The target is a (2Fe-2S) ferredoxin domain-containing protein from an unclassified Variovorax.

Target sequence: MTRHEDDKSTGRTPLVDVKFRGAVLVCGDCEDRSSGPRKLRARDVRKLLKQDLGAARFRLRVVESSCLGLCPKKAMALVALAGAARALAAEVRSTDDVAAFAAATVAICKDGTS

Starting binder sequence: MDDDEELRELLLELIVLIELIIDLMFANGKKKLVFFVEVDISKEAAIQVAEELQEALPDYIERRGRRVTVRIHLTYNPDGELYFRIEIELH

In silico complex, binder last:
Amino acid sequence: MTRHEDDKSTGRTPLVDVKFRGAVLVCGDCEDRSSGPRKLRARDVRKLLKQDLGAARFRLRVVESSCLGLCPKKAMALVALAGAARALAAEVRSTDDVAAFAAATVAICKDGTS
Amino acid sequence: MDDDEELRELLLELIVLIELIIDLMFANGKKKLVFFVEVDISKEAAIQVAEELQEALPDYIERRGRRVTVRIHLTYNPDGELYFRIEIELH
Repeated sequence: MTRHEDDKSTGRTPLVDVKFRGAVLVCGDCEDRSSGPRKLRARDVRKLLKQDLGAARFRLRVVESSCLGLCPKKAMALVALAGAARALAAEVRSTDDVAAFAAATVAICKDGTS
Repeated sequence: MDDDEELRELLLELIVLIELIIDLMFANGKKKLVFFVEVDISKEAAIQVAEELQEALPDYIERRGRRVTVRIHLTYNPDGELYFRIEIELH
């Protein structure tokens, strides 16, 4: 496995060629709870996130997951894992909330710090 | 038609994704998580990727000193779309 032998030397080489930056997890179990979100479905939220995040230069894979342990009332849990150092969690109740979360995720990826 | 470089890139991406999710699970005390990754390659190529992933993951996990079980299956959603179903369990 050639990448394994090179990780030490290439993990920091320009860094700009690596397009994959992380993931966004969309809780797929939240919509099945009686106290879960009323209008949000994980499939639809994932599509919105793919659209909003796809405009960025960073590759973020959006995946549906089982319960993340947050169990928010009348909301859906989202978690962004943006590379090695940054995570965001949100409890979203509307598509506006989803868009705000996507914008926050992009901002963290662009800064590369914080 | 999928080529070896595309499949290798997907394999490496899935390894990184799994490691990020394992880190999240440890940080939050989550012992078991299932997630679904959309398959946008042929079923035959996806089977190859899943097999290669199961072979490669133990080396990555052991090098980090972690006791983790990862199970990878191909599954269809109700609309007939193919996904990798990835189950992670921490020990």

Every structure and every effect on binding described here is a computational prediction, not a measurement.

The change p.Phe36Tyr, in the binder's first strand, leaves the modelled interface about level with the starting design, which remains the reference (the best design so far, on which each variant is built). Either residue pairs with target Glu64 through backbone hydrogen bonding, which does not involve the added hydroxyl.

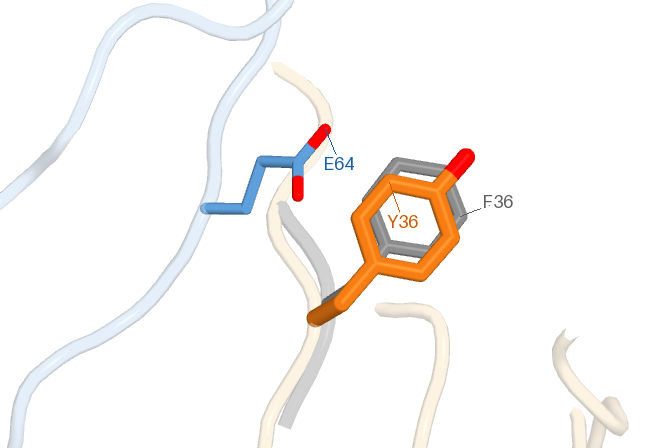
Binder p.Phe36Tyr beside target Glu64, with the old side chain in gray, the new one in orange and the target in blue. Each close-up shows one of several predicted models, with close polar atoms joined by dashes; the description keeps to bonds found in a majority of the models.

With p.Leu17Met, in the binder's first helix, the modelled interface improves. Leucine only grazes target Phe20, Ala23, Arg61 and Val63, whereas methionine settles against the first three, and binder Leu20 gains contact with target Leu81. The longer, flexible side chain probably fills space that branched leucine cannot reach. Met17 joins the reference.

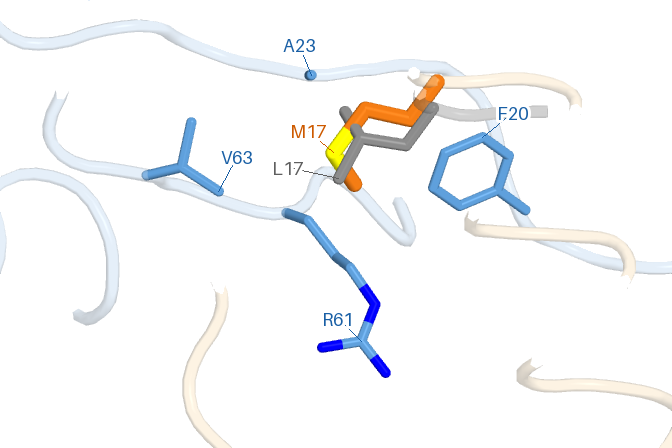
Binder p.Leu17Met with target Phe20, Ala23, Arg61 and Val63.

The first-strand change p.Leu33Trp makes the modelled interface deteriorate sharply. Tryptophan keeps leucine's contact with target Leu68, adds Leu25, Ser65 and Ser66, and hydrogen-bonds to the backbone of Ser66 and Cys67. However, binder Leu24 loses target Val79. The bulky ring may disturb the seating of the helix, a reminder that extra contacts need not mean a better fit. Leu33 stays.

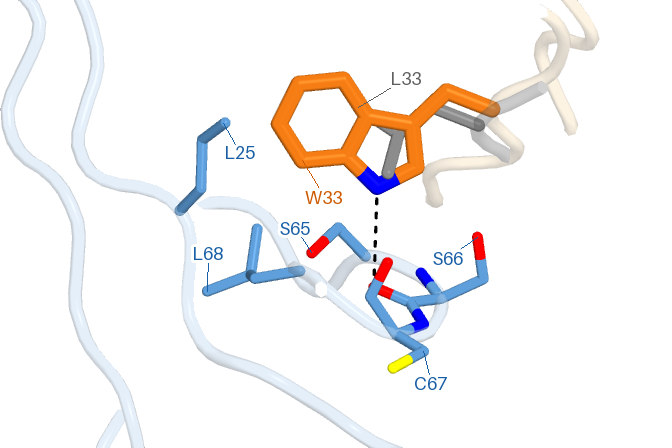
Binder p.Leu33Trp with target Leu25, Ser65, Ser66, Cys67 and Leu68.

When the first helix takes p.Leu24Tyr, the modelled interface improves. Like leucine, tyrosine lies against target Val79 and Leu81, but it also reaches Leu68 and hydrogen-bonds to its backbone. A ring with a polar tip appears to suit this hydrophobic patch bordered by accessible backbone. The change is carried forward.

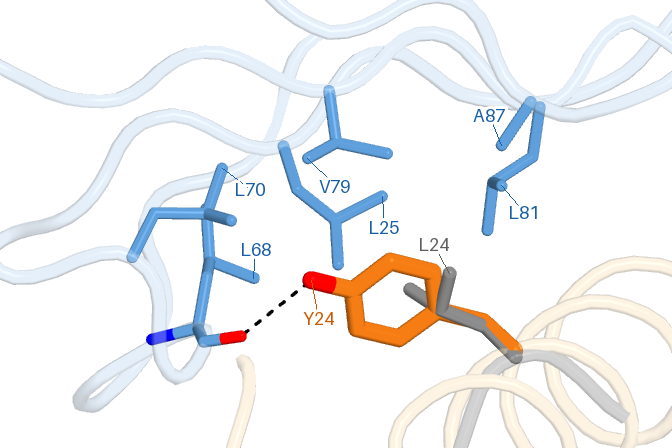
Binder p.Leu24Tyr among target Leu25, Leu68, Leu70, Val79, Leu81 and Ala87.

A variant combines p.Tyr24Glu with p.Glu81Met, and the modelled interface deteriorates. Glu24 retains only target Leu81, and binder Lys30 no longer rests on target Leu68. Binder position 81, in the fourth strand, has no lasting target contact in either form. Trading the ring for a charge in hydrophobic surroundings is the likelier cause, though the changes are not tested separately. Neither is kept.

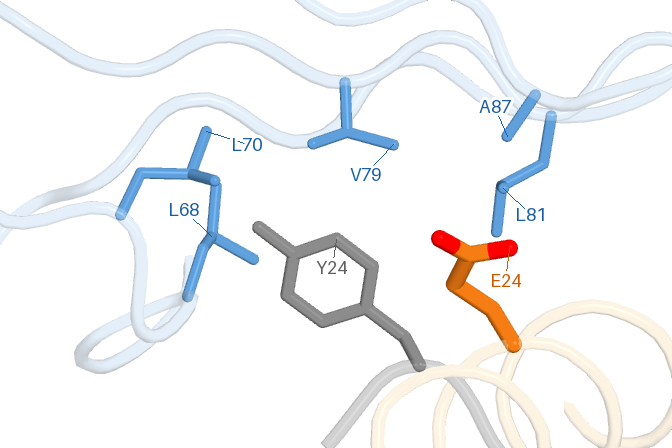
Binder p.Tyr24Glu with target Leu68, Leu70, Val79, Leu81 and Ala87.

Pairing p.Leu20Gln in the first helix with p.Leu33Ile in the first strand improves the modelled interface. Glutamine preserves leucine's contact with target Leu81, lies against Gly22 and hydrogen-bonds to the backbone of Arg21, Ala23 and Leu81. Binder position 33 only skims the target before and after. The amide, which can both donate and accept hydrogen bonds, offers a plausible explanation, but the result belongs to the pair. Both changes enter the reference.

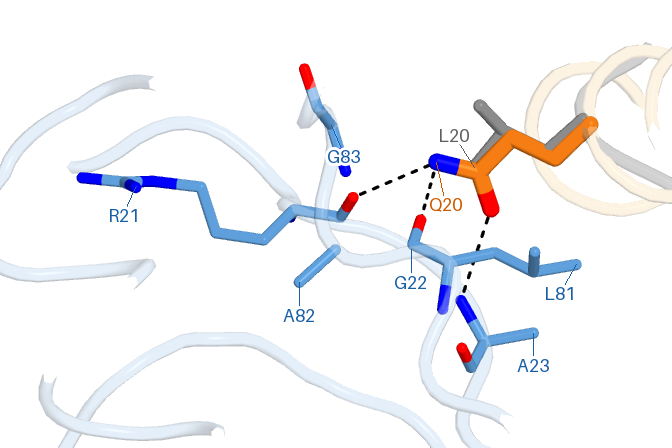
Binder p.Leu20Gln with target Arg21, Gly22, Ala23, Leu81, Ala82 and Gly83.

After p.Val34Ala, in the first strand, the modelled interface holds steady. Alanine's backbone hydrogen-bonds to target Ser66 just as valine's does, so the side chain seems to matter little. Elsewhere, binder Phe36 gains contact with target Glu64 and Ser65, while binder Glu38 loses its salt bridge to target Lys50. The reference keeps valine.

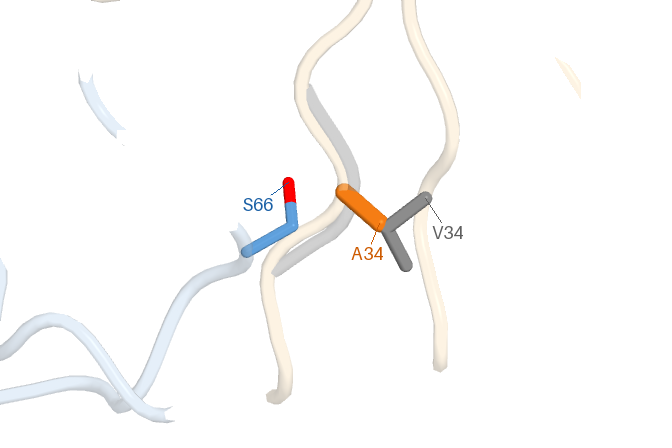
Binder p.Val34Ala beside target Ser66.

One position along, p.Phe35Pro causes the modelled interface to deteriorate. Phenylalanine covers target Val63 and Ser65, which proline hardly reaches. Other contacts shift: despite some gains, binder Met17 loses its packing against target Phe20 and Arg61, as does binder Tyr24 against target Leu68. Both the missing ring and proline's poor fit to strand geometry could contribute. Phe35 is retained.

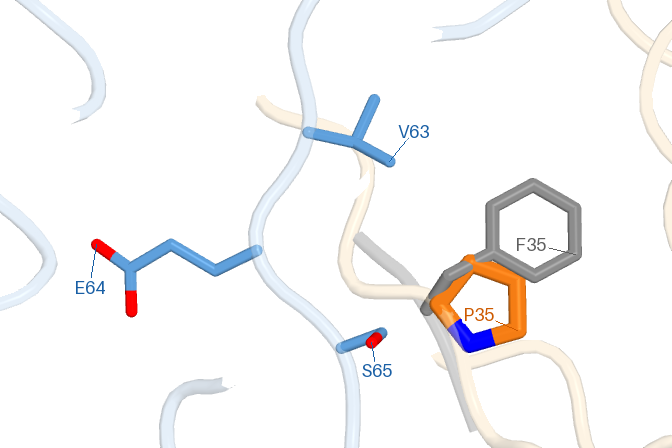
Binder p.Phe35Pro with target Val63, Glu64 and Ser65.

With p.Gln20Met and p.Ala27Asp together in the first helix, the modelled interface deteriorates. Methionine still touches target Gly22 and Leu81 but cannot reproduce glutamine's hydrogen bonds to the target backbone. Binder position 27 makes no persistent contact either way. This supports a role for the amide, although the aspartate might also weaken the helix. The reference stands.

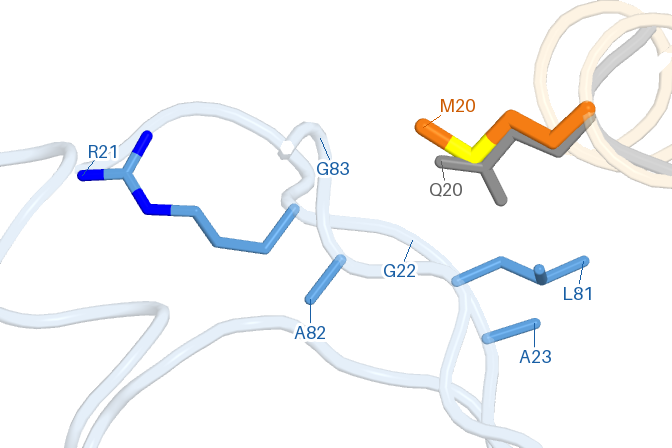
Binder p.Gln20Met with target Arg21, Gly22, Ala23, Leu81, Ala82 and Gly83.

In the loop after that helix, p.Lys30Leu leaves the modelled interface essentially unchanged. Lysine hydrogen-bonds to the backbone of target Cys67 and leans on Leu68 and Gly69, while leucine keeps only Leu68. The lost contacts may be worth little, or hydrophobic packing may compensate for them. Lys30 remains.

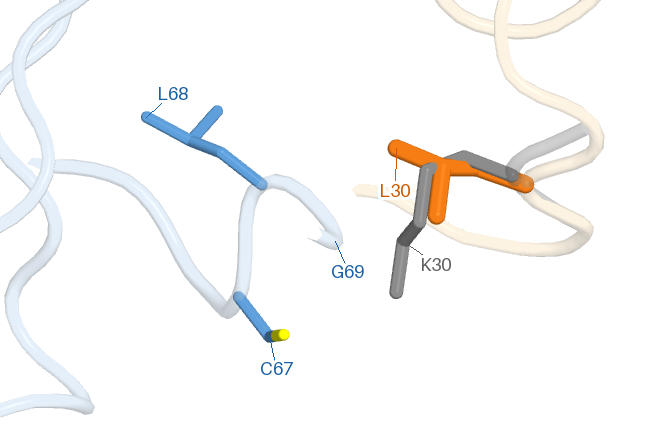
Binder p.Lys30Leu with target Cys67, Leu68 and Gly69.

Back on the first strand, p.Phe36Leu makes no appreciable difference to the modelled interface and is not adopted. Backbone pairing with target Glu64 persists, as it does with tyrosine, suggesting that this position needs no aromatic ring.

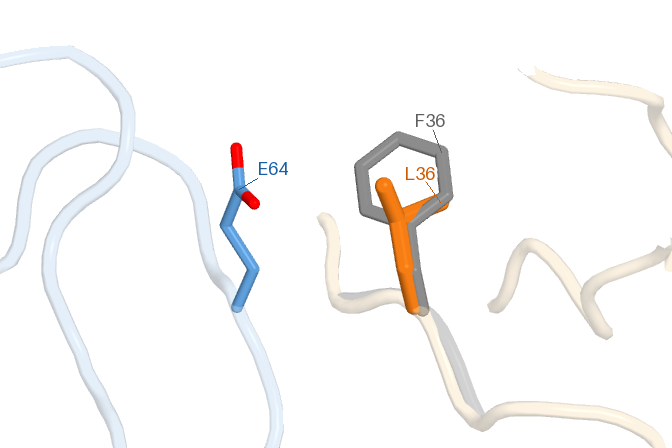
Binder p.Phe36Leu beside target Glu64.

The variant carrying p.Glu9Asp in the first helix and p.Val34Ile in the first strand has a modelled interface on a par with the reference. The shorter aspartate gives up glutamate's salt bridge to target Arg59, while isoleucine maintains the backbone hydrogen bonding to target Ser66. That salt bridge looks dispensable, unless the changes offset each other. Neither is carried forward.

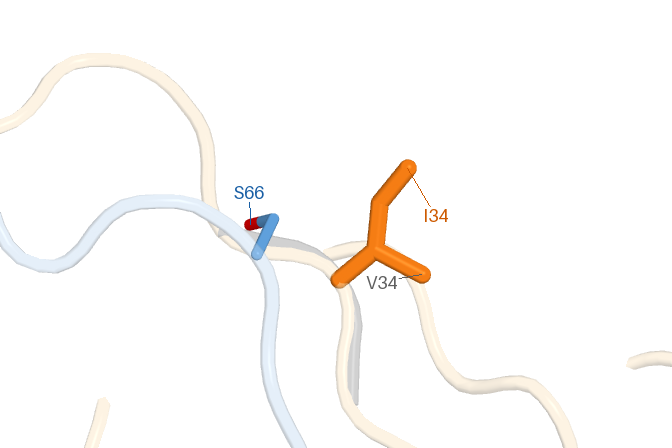
Binder p.Val34Ile beside target Ser66.

Combining p.Met17Leu in the first helix with p.Glu38Pro in the first strand makes the modelled interface deteriorate greatly. Leucine keeps target Ala23 but loses Phe20 and Arg61, and proline cannot form glutamate's salt bridges to target Arg46 and Lys50. Binder Gln20 also loses its hydrogen bonds to target Ala23 and Leu81, and binder Glu9 its bridge to target Arg59. Undoing an earlier gain probably explains part of the decline, and lost charge or a distorted strand may add to it. The variant is set aside.

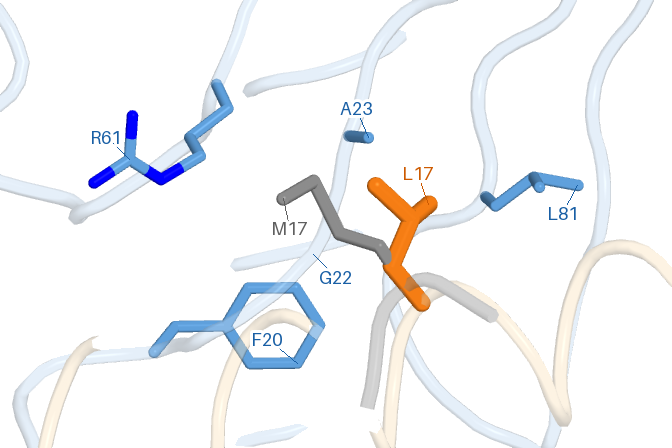
Binder p.Met17Leu with target Phe20, Gly22, Ala23, Arg61 and Leu81.

Under p.Tyr24Asp and p.Glu38His, the modelled interface deteriorates. Aspartate touches target Leu81 but misses Leu68 and Val79. At binder position 38, the salt bridges to target Arg46 and Lys50 give way to a hydrogen bond between histidine's backbone and target Arg61. Either loss could be responsible, and the reference keeps Tyr24 and Glu38.

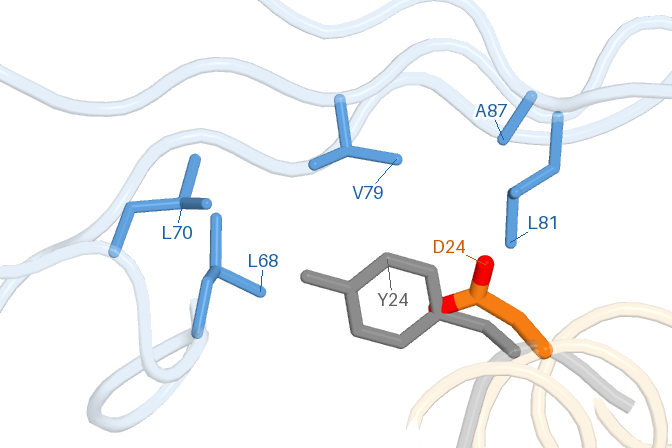
Binder p.Tyr24Asp with target Leu68, Leu70, Val79, Leu81 and Ala87.

The first helix receives p.Glu13Lys, and the modelled interface deteriorates steeply. Both side chains lie against target Phe20, but glutamate forms salt bridges with target Arg59 and Arg61, whereas lysine brings a positive charge close to Arg59. Since the packing survives, replacing attraction with repulsion is the likely cause. Glu13 stays.

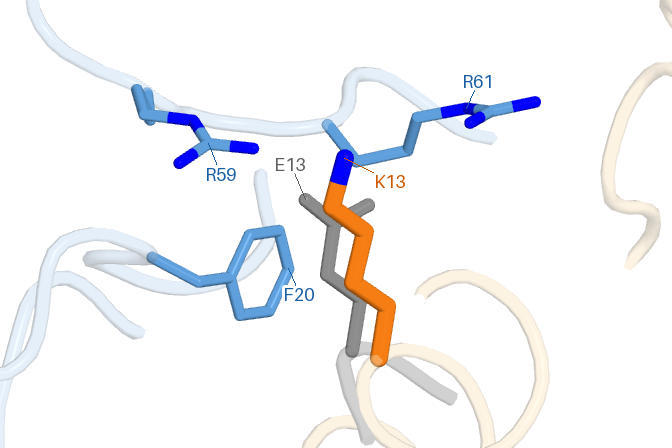
Binder p.Glu13Lys with target Phe20, Arg59 and Arg61.

With p.Tyr24Val, the modelled interface deteriorates severely. Valine reaches only target Leu81, giving up Leu68 and Val79, and binder Gln20 loses its hydrogen bonds to target Arg21 and Ala23. Hydrophobicity alone seems insufficient: leucine, glutamate, aspartate and valine all lack tyrosine's combination of reach, a broad ring and a polar tip. Tyr24 is retained.

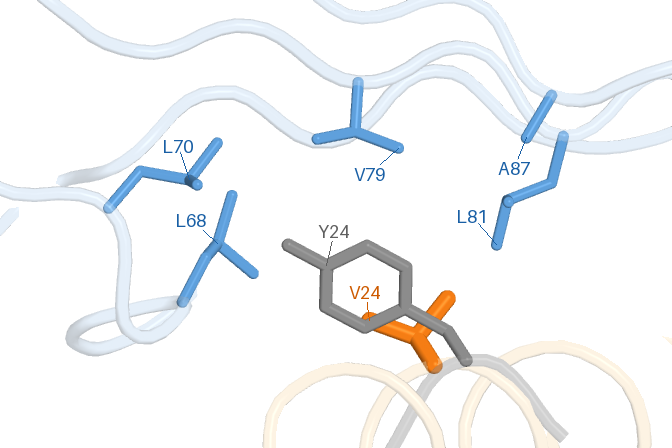
Binder p.Tyr24Val with target Leu68, Leu70, Val79, Leu81 and Ala87.

The best design overall carries p.Leu17Met, p.Leu20Gln, p.Leu24Tyr and p.Leu33Ile. Its modelled interface is greatly improved over the start and is predicted with confidence.

Final binder sequence: MDDDEELRELLLELIVMIEQIIDYMFANGKKKIVFFVEVDISKEAAIQVAEELQEALPDYIERRGRRVTVRIHLTYNPDGELYFRIEIELH

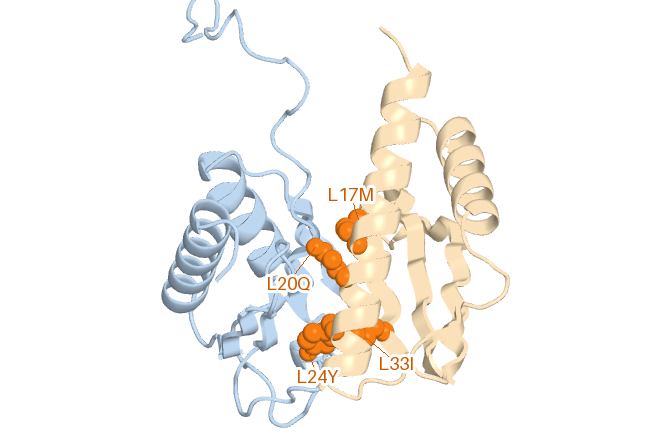
The final complex, with the target in pale blue, the binder in pale orange and the side chains that differ from the start as orange spheres.

For this target, the predictions favor a binder that presents a helix and a strand together. On the helix, they favor acidic Glu13 facing target Arg59 and Arg61, flexible Met17 against target Phe20 and Ala23, and aromatic Tyr24 spanning target Leu68, Val79 and Leu81. An amide at binder position 20 also appears useful for bonding to the target backbone, though the evidence comes from paired changes. Binder Val16 and Ile21, never varied, supply hydrophobic contact with target Phe20 and Leu25, respectively.

On the strand, binder positions 34 and 36 pair through their backbones with target Ser66 and Glu64 and tolerate the replacements tried. The predictions favor keeping binder Phe35 over target Val63 and, less certainly, an acid at binder position 38 near target Arg46 and Lys50. They disfavor a binder with a positive charge at 13, a small or acidic residue at 24, tryptophan at 33, or proline in the pairing strand.